The target was a BRCT domain-containing protein from Candidatus Lokiarchaeota archaeon.

Target sequence: MIADLSLIKFYFSNDLKKIDRDEAKKRVLKNGGLIREEISNDLWYFVTSNPNASSEKFKKARKLGVTFIDELDFLKMIE

Starting nanobody, numbered sequentially along the chain: EVQLVESGGGLVQPGGSLRLSCAASGFTFSTYPMAWYRQAPGKGRELVAGILTNGNTDYADSVKGRFTISRDNAKNTLYLQMNSLRPEDTAVYYCAALGPRNSPVGIPFHWGQGTLVTVSS

Predicted starting complex, target first:
């Protein structure tokens, strides 16, 4: 079941391996979700193929308490 | 097994208040963003309110200022305080868990059976 994604704010890492980043954004928008192009504390999900990465974006997201979701779990959410 | 059990629905007059509860079990509640959805007769489920693990909240415009989502991680319970209720708030209300990676429960979306809220004079 596809849930209503309104209010839900997604950030997509550039490391996705299963879905094109622009297609992922399109899927979120189709279901009413919101796209963030920067990491902020109102972000519901940071979508990545590698939730354990340690780059500066990942460190910022952890400091802000942002939830990571791996790419496969994201695809399940929108299927 | 994951369970989300909603309660607190009922019949209330316009302008009244209700407090919904959602008892959660079978997963580590404190690590999940949680949400309330509702489904009015003949309509799809809509997201009403959400609360993140860092405490940030989001509300649909239709309920902002009237509804308050909160959570008690020690009791594994999600709440929705509904004030100034209107007939258009009539719906079955569902608790939903929106999970992080490595959840034992297969989230992104899991929800319960719902609790009916009827706002009518």
């Amino acid at each position: 079941m596809i849930a209503d994604l309104s209010l839900i704010k997604f950030y997509f890492s550039n490391d996705l391996k299963k879905i094109d980043r622009d297609e992922a954004k399109k899927r979120v928008l189709k279901n009413g979700g919101l796209i963030r192009e920067e990491i902020s504390n109102d972000l519901w999900y940071f979508v990545t193929s590698n939730p354990n990465a340690s780059s500066e974006k990942f460190k910022k997201a952890r400091k802000l308490g942002v939830t990571f979701i791996d790419e496969l779990d994201f695809l399940k959410m929108i299927e | 097994e994951v369970q989300l059990v909603e309660s607190g629905g009922g019949l209330v007059q316009p302008g009244g208040s209700l407090r919904l509860s959602c008892a959660a079990s079978g997963f580590t509640f404190s690590t999940y963003p949680m949400a309330w959805y509702r489904q009015a007769p003949g309509k799809g489920r809509e997201l009403v309110a959400g609360i993140l693990t860092n405490g940030n909240t989001d509300y649909a415009d239709s309920v902002k200022g009237r509804f308050t989502i909160s959570r008690d991680n020690a009791k594994n319970t999600l709440y929705l305080q509904m004030n100034s209720l209107r007939p258009e708030d009539t719906a079955v209300y569902y608790c939903a868990a929106l999970g992080p990676r490595n959840s034992p429960v297969g989230i992104p979306f899991h929800w319960g059976q719902g609790t009916l809220v009827t706002v009518s004079s």

All structures and effects on binding were computed, and none was tested by experiment.

## Variant 1: Ile107Glu

Ile107Glu, in the binder's CDR3, was expected to help, and this variant replaced the starting design as the reference. Neither residue held a steady contact with the target. Binder Asn54 newly rested against target Gly65, but the contacts offered no clear explanation for the gain.

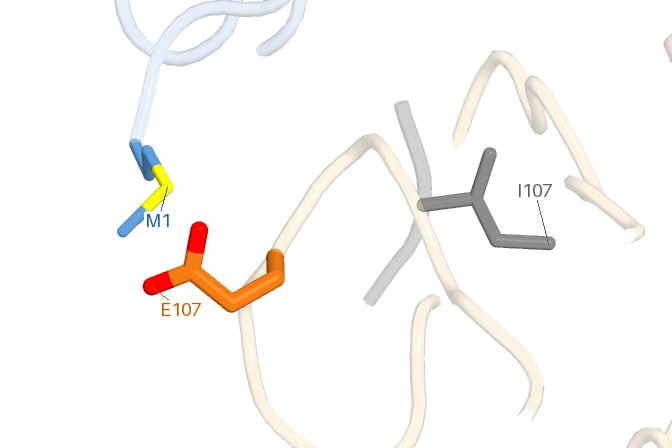
Ile107Glu with the old binder overlaid on the new pose, showing the old side chain in gray, the new in orange and target Met1 in blue. Throughout, dashed lines are the polar contacts of just the one model drawn; the discussion ignores those that don't recur across predictions.

## Variant 2: Asn54Tyr

In CDR2, Asn54Tyr was expected to hurt severely and was discarded. Asparagine had hydrogen-bonded to the target backbone at Asn41 and Leu64, whereas the tyrosine variant could not be placed reliably on the target. The ring was probably too large for a site suited to a compact amide.

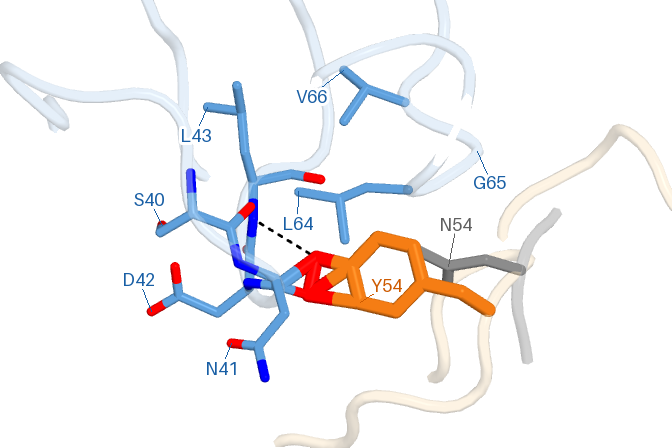
Asn54Tyr near target Asn41, Leu64 and Gly65.

## Variant 3: Arg101Asn

The CDR3 change Arg101Asn was predicted to be neutral, so the reference stood. Arginine had only grazed target Phe68 and Asp73, and asparagine did likewise while also brushing Ile69. The positive charge apparently contributed little, despite the nearby carboxylate.

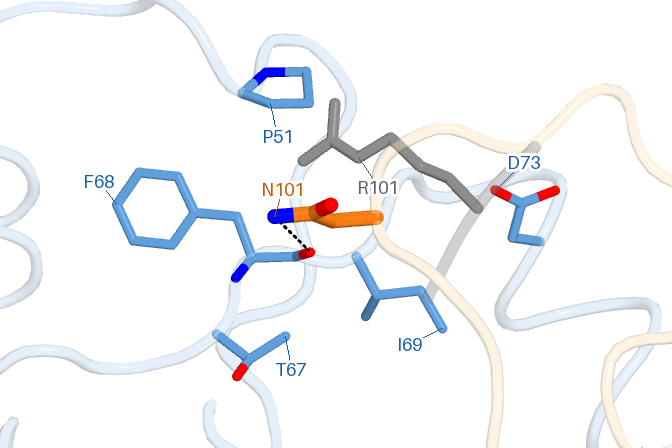
Arg101Asn beside target Phe68, Ile69 and Asp73.

## Variant 4: Asn56Gln

Little difference was expected from Asn56Gln in CDR2, and it was not retained. The longer amide still lay against target Asn41 but lost the hydrogen bonds to that residue's backbone and side chain, suggesting that they added little.

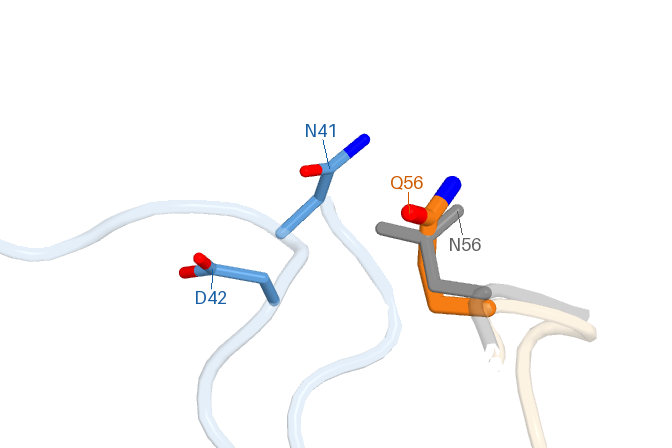
Asn56Gln with target Asn41 and Asp42.

## Variant 5: Leu52Lys

Leu52Lys was expected to hurt greatly, leaving the reference unchanged. This CDR2 leucine had sat against target Asp42 and Trp44, and with lysine no dependable binding arrangement emerged. Any attraction to the aspartate seemingly failed to make up for losing a branched hydrophobic partner for the tryptophan.

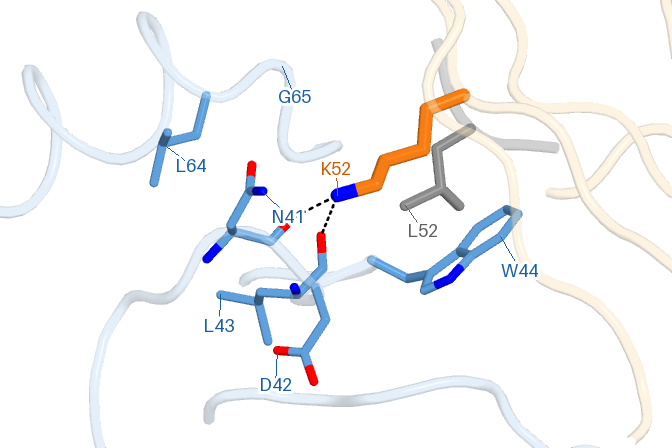
Leu52Lys next to target Asp42 and Trp44.

## Variant 6: Gly99Pro

Gly99Pro in CDR3 was expected to help and was carried forward. Glycine had only skimmed target Tyr45, whereas proline hydrogen-bonded to it through the backbone, taking over from binder Leu98, and pressed against target Met77. Binder Ser103 gained a hydrogen bond to target Asp73, although some packing was lost elsewhere. The ring may have both supplied nonpolar surface and steadied the loop.

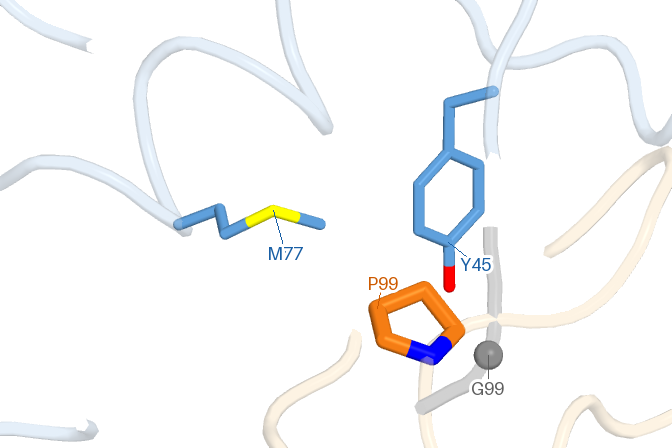
Gly99Pro with target Tyr45 and Met77.

## Variant 7: Arg101Gly

Expected to help, Arg101Gly entered the reference. Like arginine, glycine made only glancing contact with target Thr67 and Phe68, while binder Arg45 and Asn56 lost interactions. The contacts therefore did not explain the improvement, though greater backbone freedom in CDR3 was a possible cause.

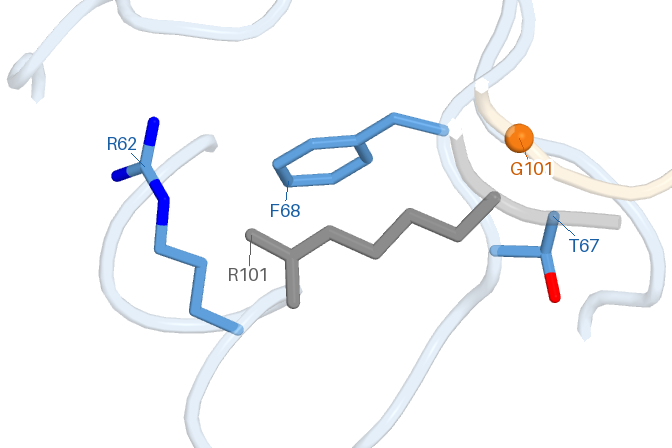
Arg101Gly near target Arg62, Thr67 and Phe68.

## Variant 8: Val105Ser

Further along CDR3, Val105Ser was expected to help and was adopted. Valine had lacked a stable partner; serine lightly touched target Lys76, and binder Arg45 regained contact with target Met1. A small polar residue may have better suited a position with so little packing.

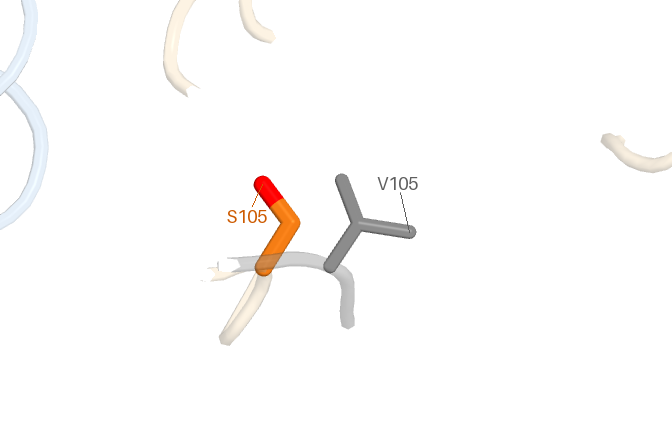
Val105Ser, with no target residue close enough to be drawn.

## Variant 9: Pro104Gly

Pro104Gly was expected to help, and the variant became the reference. Proline had made no lasting contact, but the glycine backbone hydrogen-bonded to target Asp70. Neighbouring binder residues gained backbone hydrogen bonds too, Gly101 with the Asp70 backbone and Asn102 and Ser103 with target Asp73. Removing proline freed an amide NH and probably let CDR3 settle against this acidic patch.

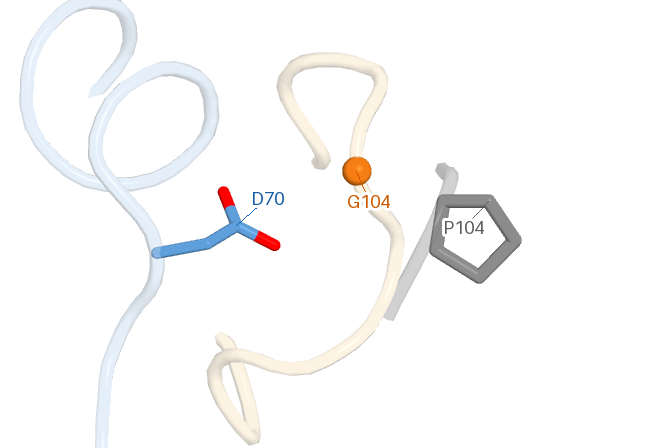
Pro104Gly beside target Asp70, with the old binder overlaid on the new pose.

## Variant 10: Asn54Ser

Asn54Ser was expected to hurt and was set aside. Serine merely brushed target Leu64 and Gly65, without asparagine's hydrogen bonds to the Asn41 and Leu64 backbones. Taken with the tyrosine variant, this suggested that the site needed a polar group of a particular reach.

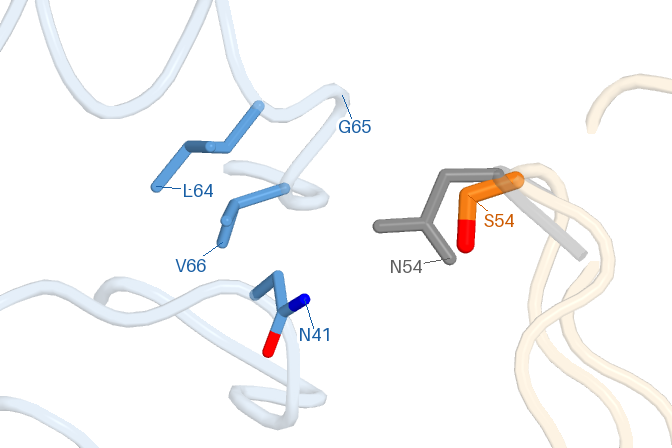
Asn54Ser among target Asn41, Leu64 and Gly65.

## Variant 11: Pro99Gly

The reversal Pro99Gly was expected to hurt badly, so proline stayed. Glycine lost the hydrogen bond to target Tyr45 and the packing against Met77. Although binder Leu98 recovered its bond to Tyr45, binder residues 101 to 103 lost bonds to target Asp70 and Asp73, consistent with proline organizing the loop beyond it.

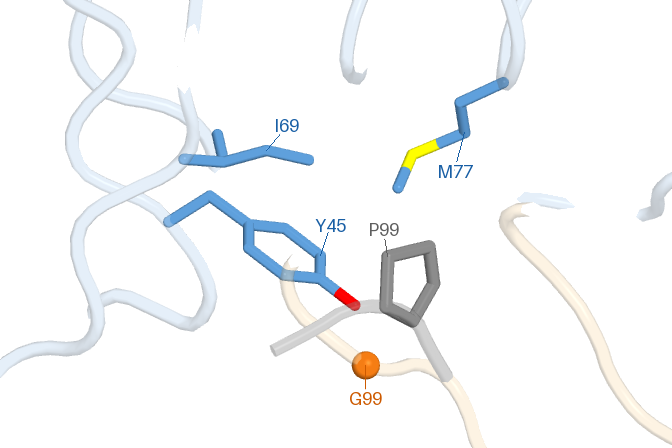
Pro99Gly with target Tyr45, Ile69 and Met77.

## Variant 12: Pro33Phe

In CDR1, Pro33Phe was expected to hurt and was not kept. Proline had leaned on target Tyr45, and phenylalanine reached Trp44 and Thr67 as well. However, binder Asn54 lost both hydrogen bonds to the target backbone, so the larger ring probably gained its contacts by displacing CDR2.

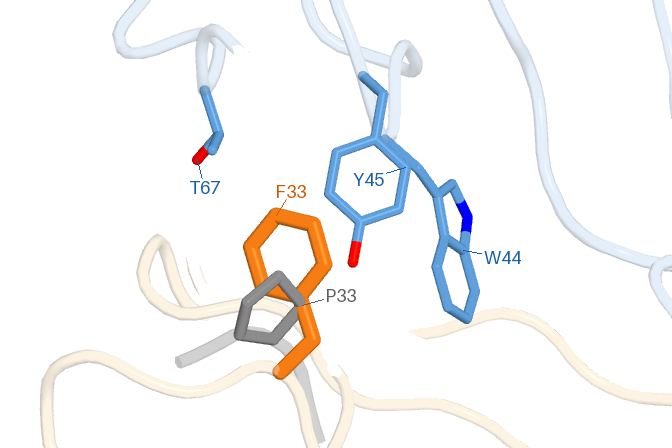
Pro33Phe near target Trp44, Tyr45 and Thr67.

## Variant 13: Gly101Ile

Gly101Ile was expected to hurt, and the reference retained glycine. Isoleucine lay against target Thr67 but gave up the backbone hydrogen bond to Asp70, a partner that binder Gly104 also lost. New bonds formed to target Phe68 and Asp73, suggesting that the branched residue shifted the loop into a different, less favourable arrangement.

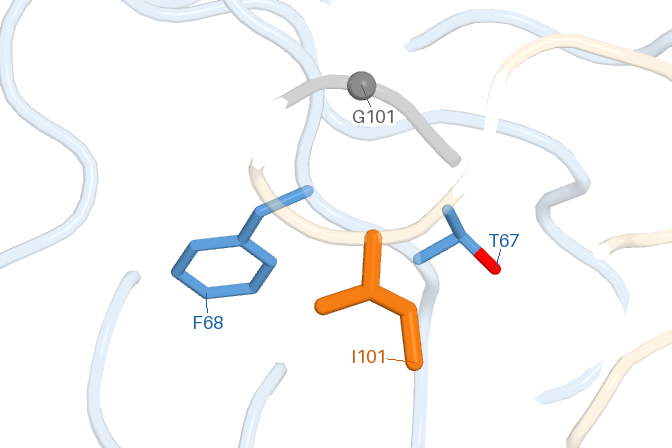
Gly101Ile beside target Thr67 and Phe68, with the old binder overlaid on the new pose.

## Variant 14: Pro100Arg

No appreciable effect was expected from Pro100Arg in CDR3, and the reference remained as it was. Both residues made only marginal contact with target Thr67 and Phe68. Unlike its neighbour at binder position 99, this proline appeared dispensable.

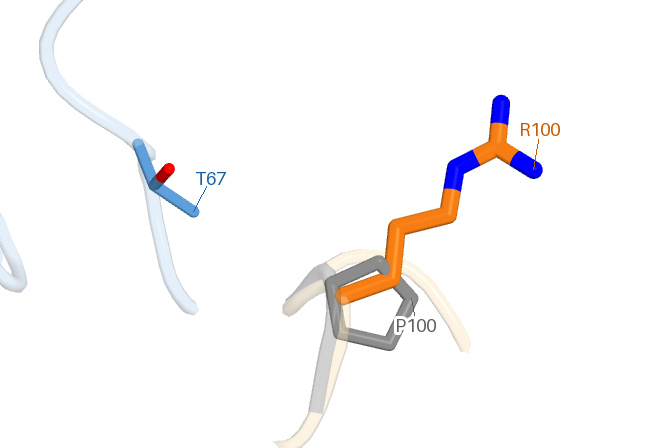
Pro100Arg next to target Thr67.

## Variant 15: Leu52Phe

Leu52Phe was expected to hurt substantially and was rejected. Phenylalanine preserved leucine's contacts with target Asp42 and Trp44 and added Leu43. Despite further gains nearby, hydrogen bonds from binder Leu47 to target Asp4 and from binder Asn54 to target Asn41 disappeared. Together with the lysine variant, this implied that shape mattered here as well as hydrophobicity.

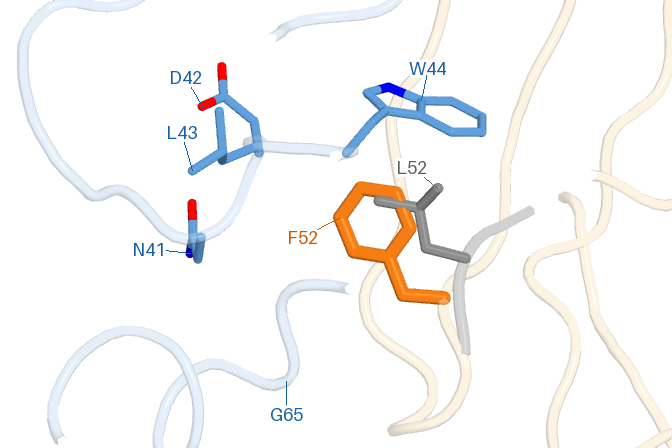
Leu52Phe with target Asp42, Leu43 and Trp44.

## Variant 16: Gly104Trp

Gly104Trp was expected to hurt severely and was dropped. Glycine had bonded through its backbone to target Asp70, whereas the tryptophan variant yielded no trustworthy model of the complex. Since proline had also fared worse than glycine, the position probably needed a small, flexible residue.

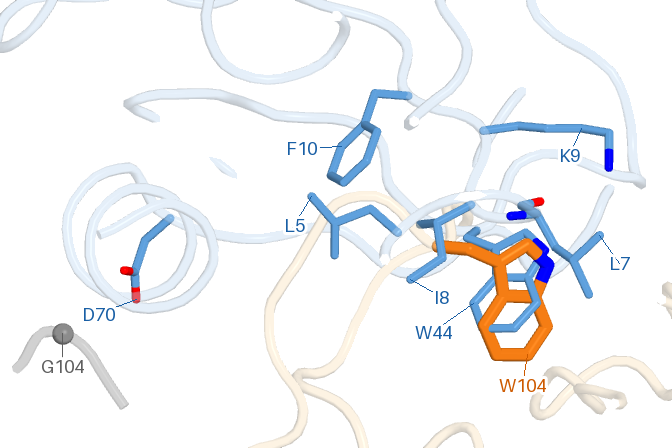
Gly104Trp overlaid on the earlier design's pose, with target residues including Leu7, Trp44 and Asp70.

## The preferred design and its interface

The best design was variant 9, which carried Gly99Pro/Arg101Gly/Pro104Gly/Val105Ser/Ile107Glu and was predicted to bind far better than the starting nanobody.

Final sequence: EVQLVESGGGLVQPGGSLRLSCAASGFTFSTYPMAWYRQAPGKGRELVAGILTNGNTDYADSVKGRFTISRDNAKNTLYLQMNSLRPEDTAVYYCAALPPGNSGSGEPFHWGQGTLVTVSS

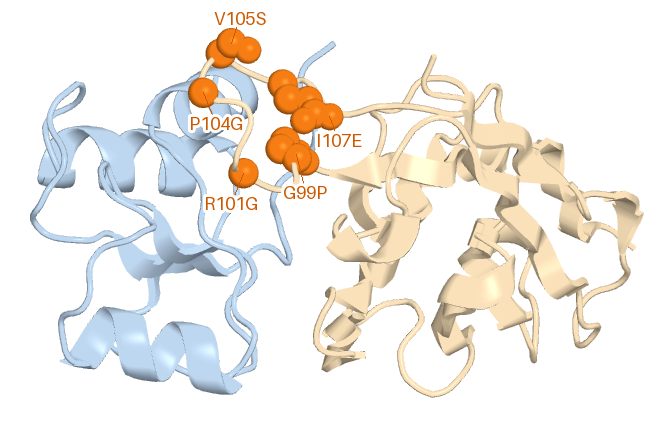
The whole final complex, with the target in pale blue, the binder in pale orange and the side chains that differ from the start as orange spheres.

The predictions favoured a close fit around target Trp44 and Tyr45, provided by binder Pro33, Leu52, Leu98 and Pro99, with an asparagine at binder position 54 bridging two stretches of target backbone. In the framework, Tyr37 and Leu47 hydrogen-bonded to target Asp4 and Asp58 formed a salt bridge with target Lys9, while CDR3 Phe109 met target Ala3 and Met77. These four binder residues and Leu98 were never varied, so their importance rested on modelled contacts alone.

At target Asp70 and Asp73, the predictions favoured a CDR3 that bonded mainly through its backbone, with a rigid proline at 99, glycines at 101 and 104 and, for less evident reasons, serine at 105 and glutamate at 107. Binder positions 56 and 100 each tolerated the one alternative tried. The changes to avoid were large aromatic residues at 33, 52, 54 or 104, lysine at 52, serine at 54, glycine at 99 and isoleucine at 101. Added bulk was disfavoured where it cost existing hydrogen bonds in CDR2 or at target Asp70, with the small extension at position 56 as the exception.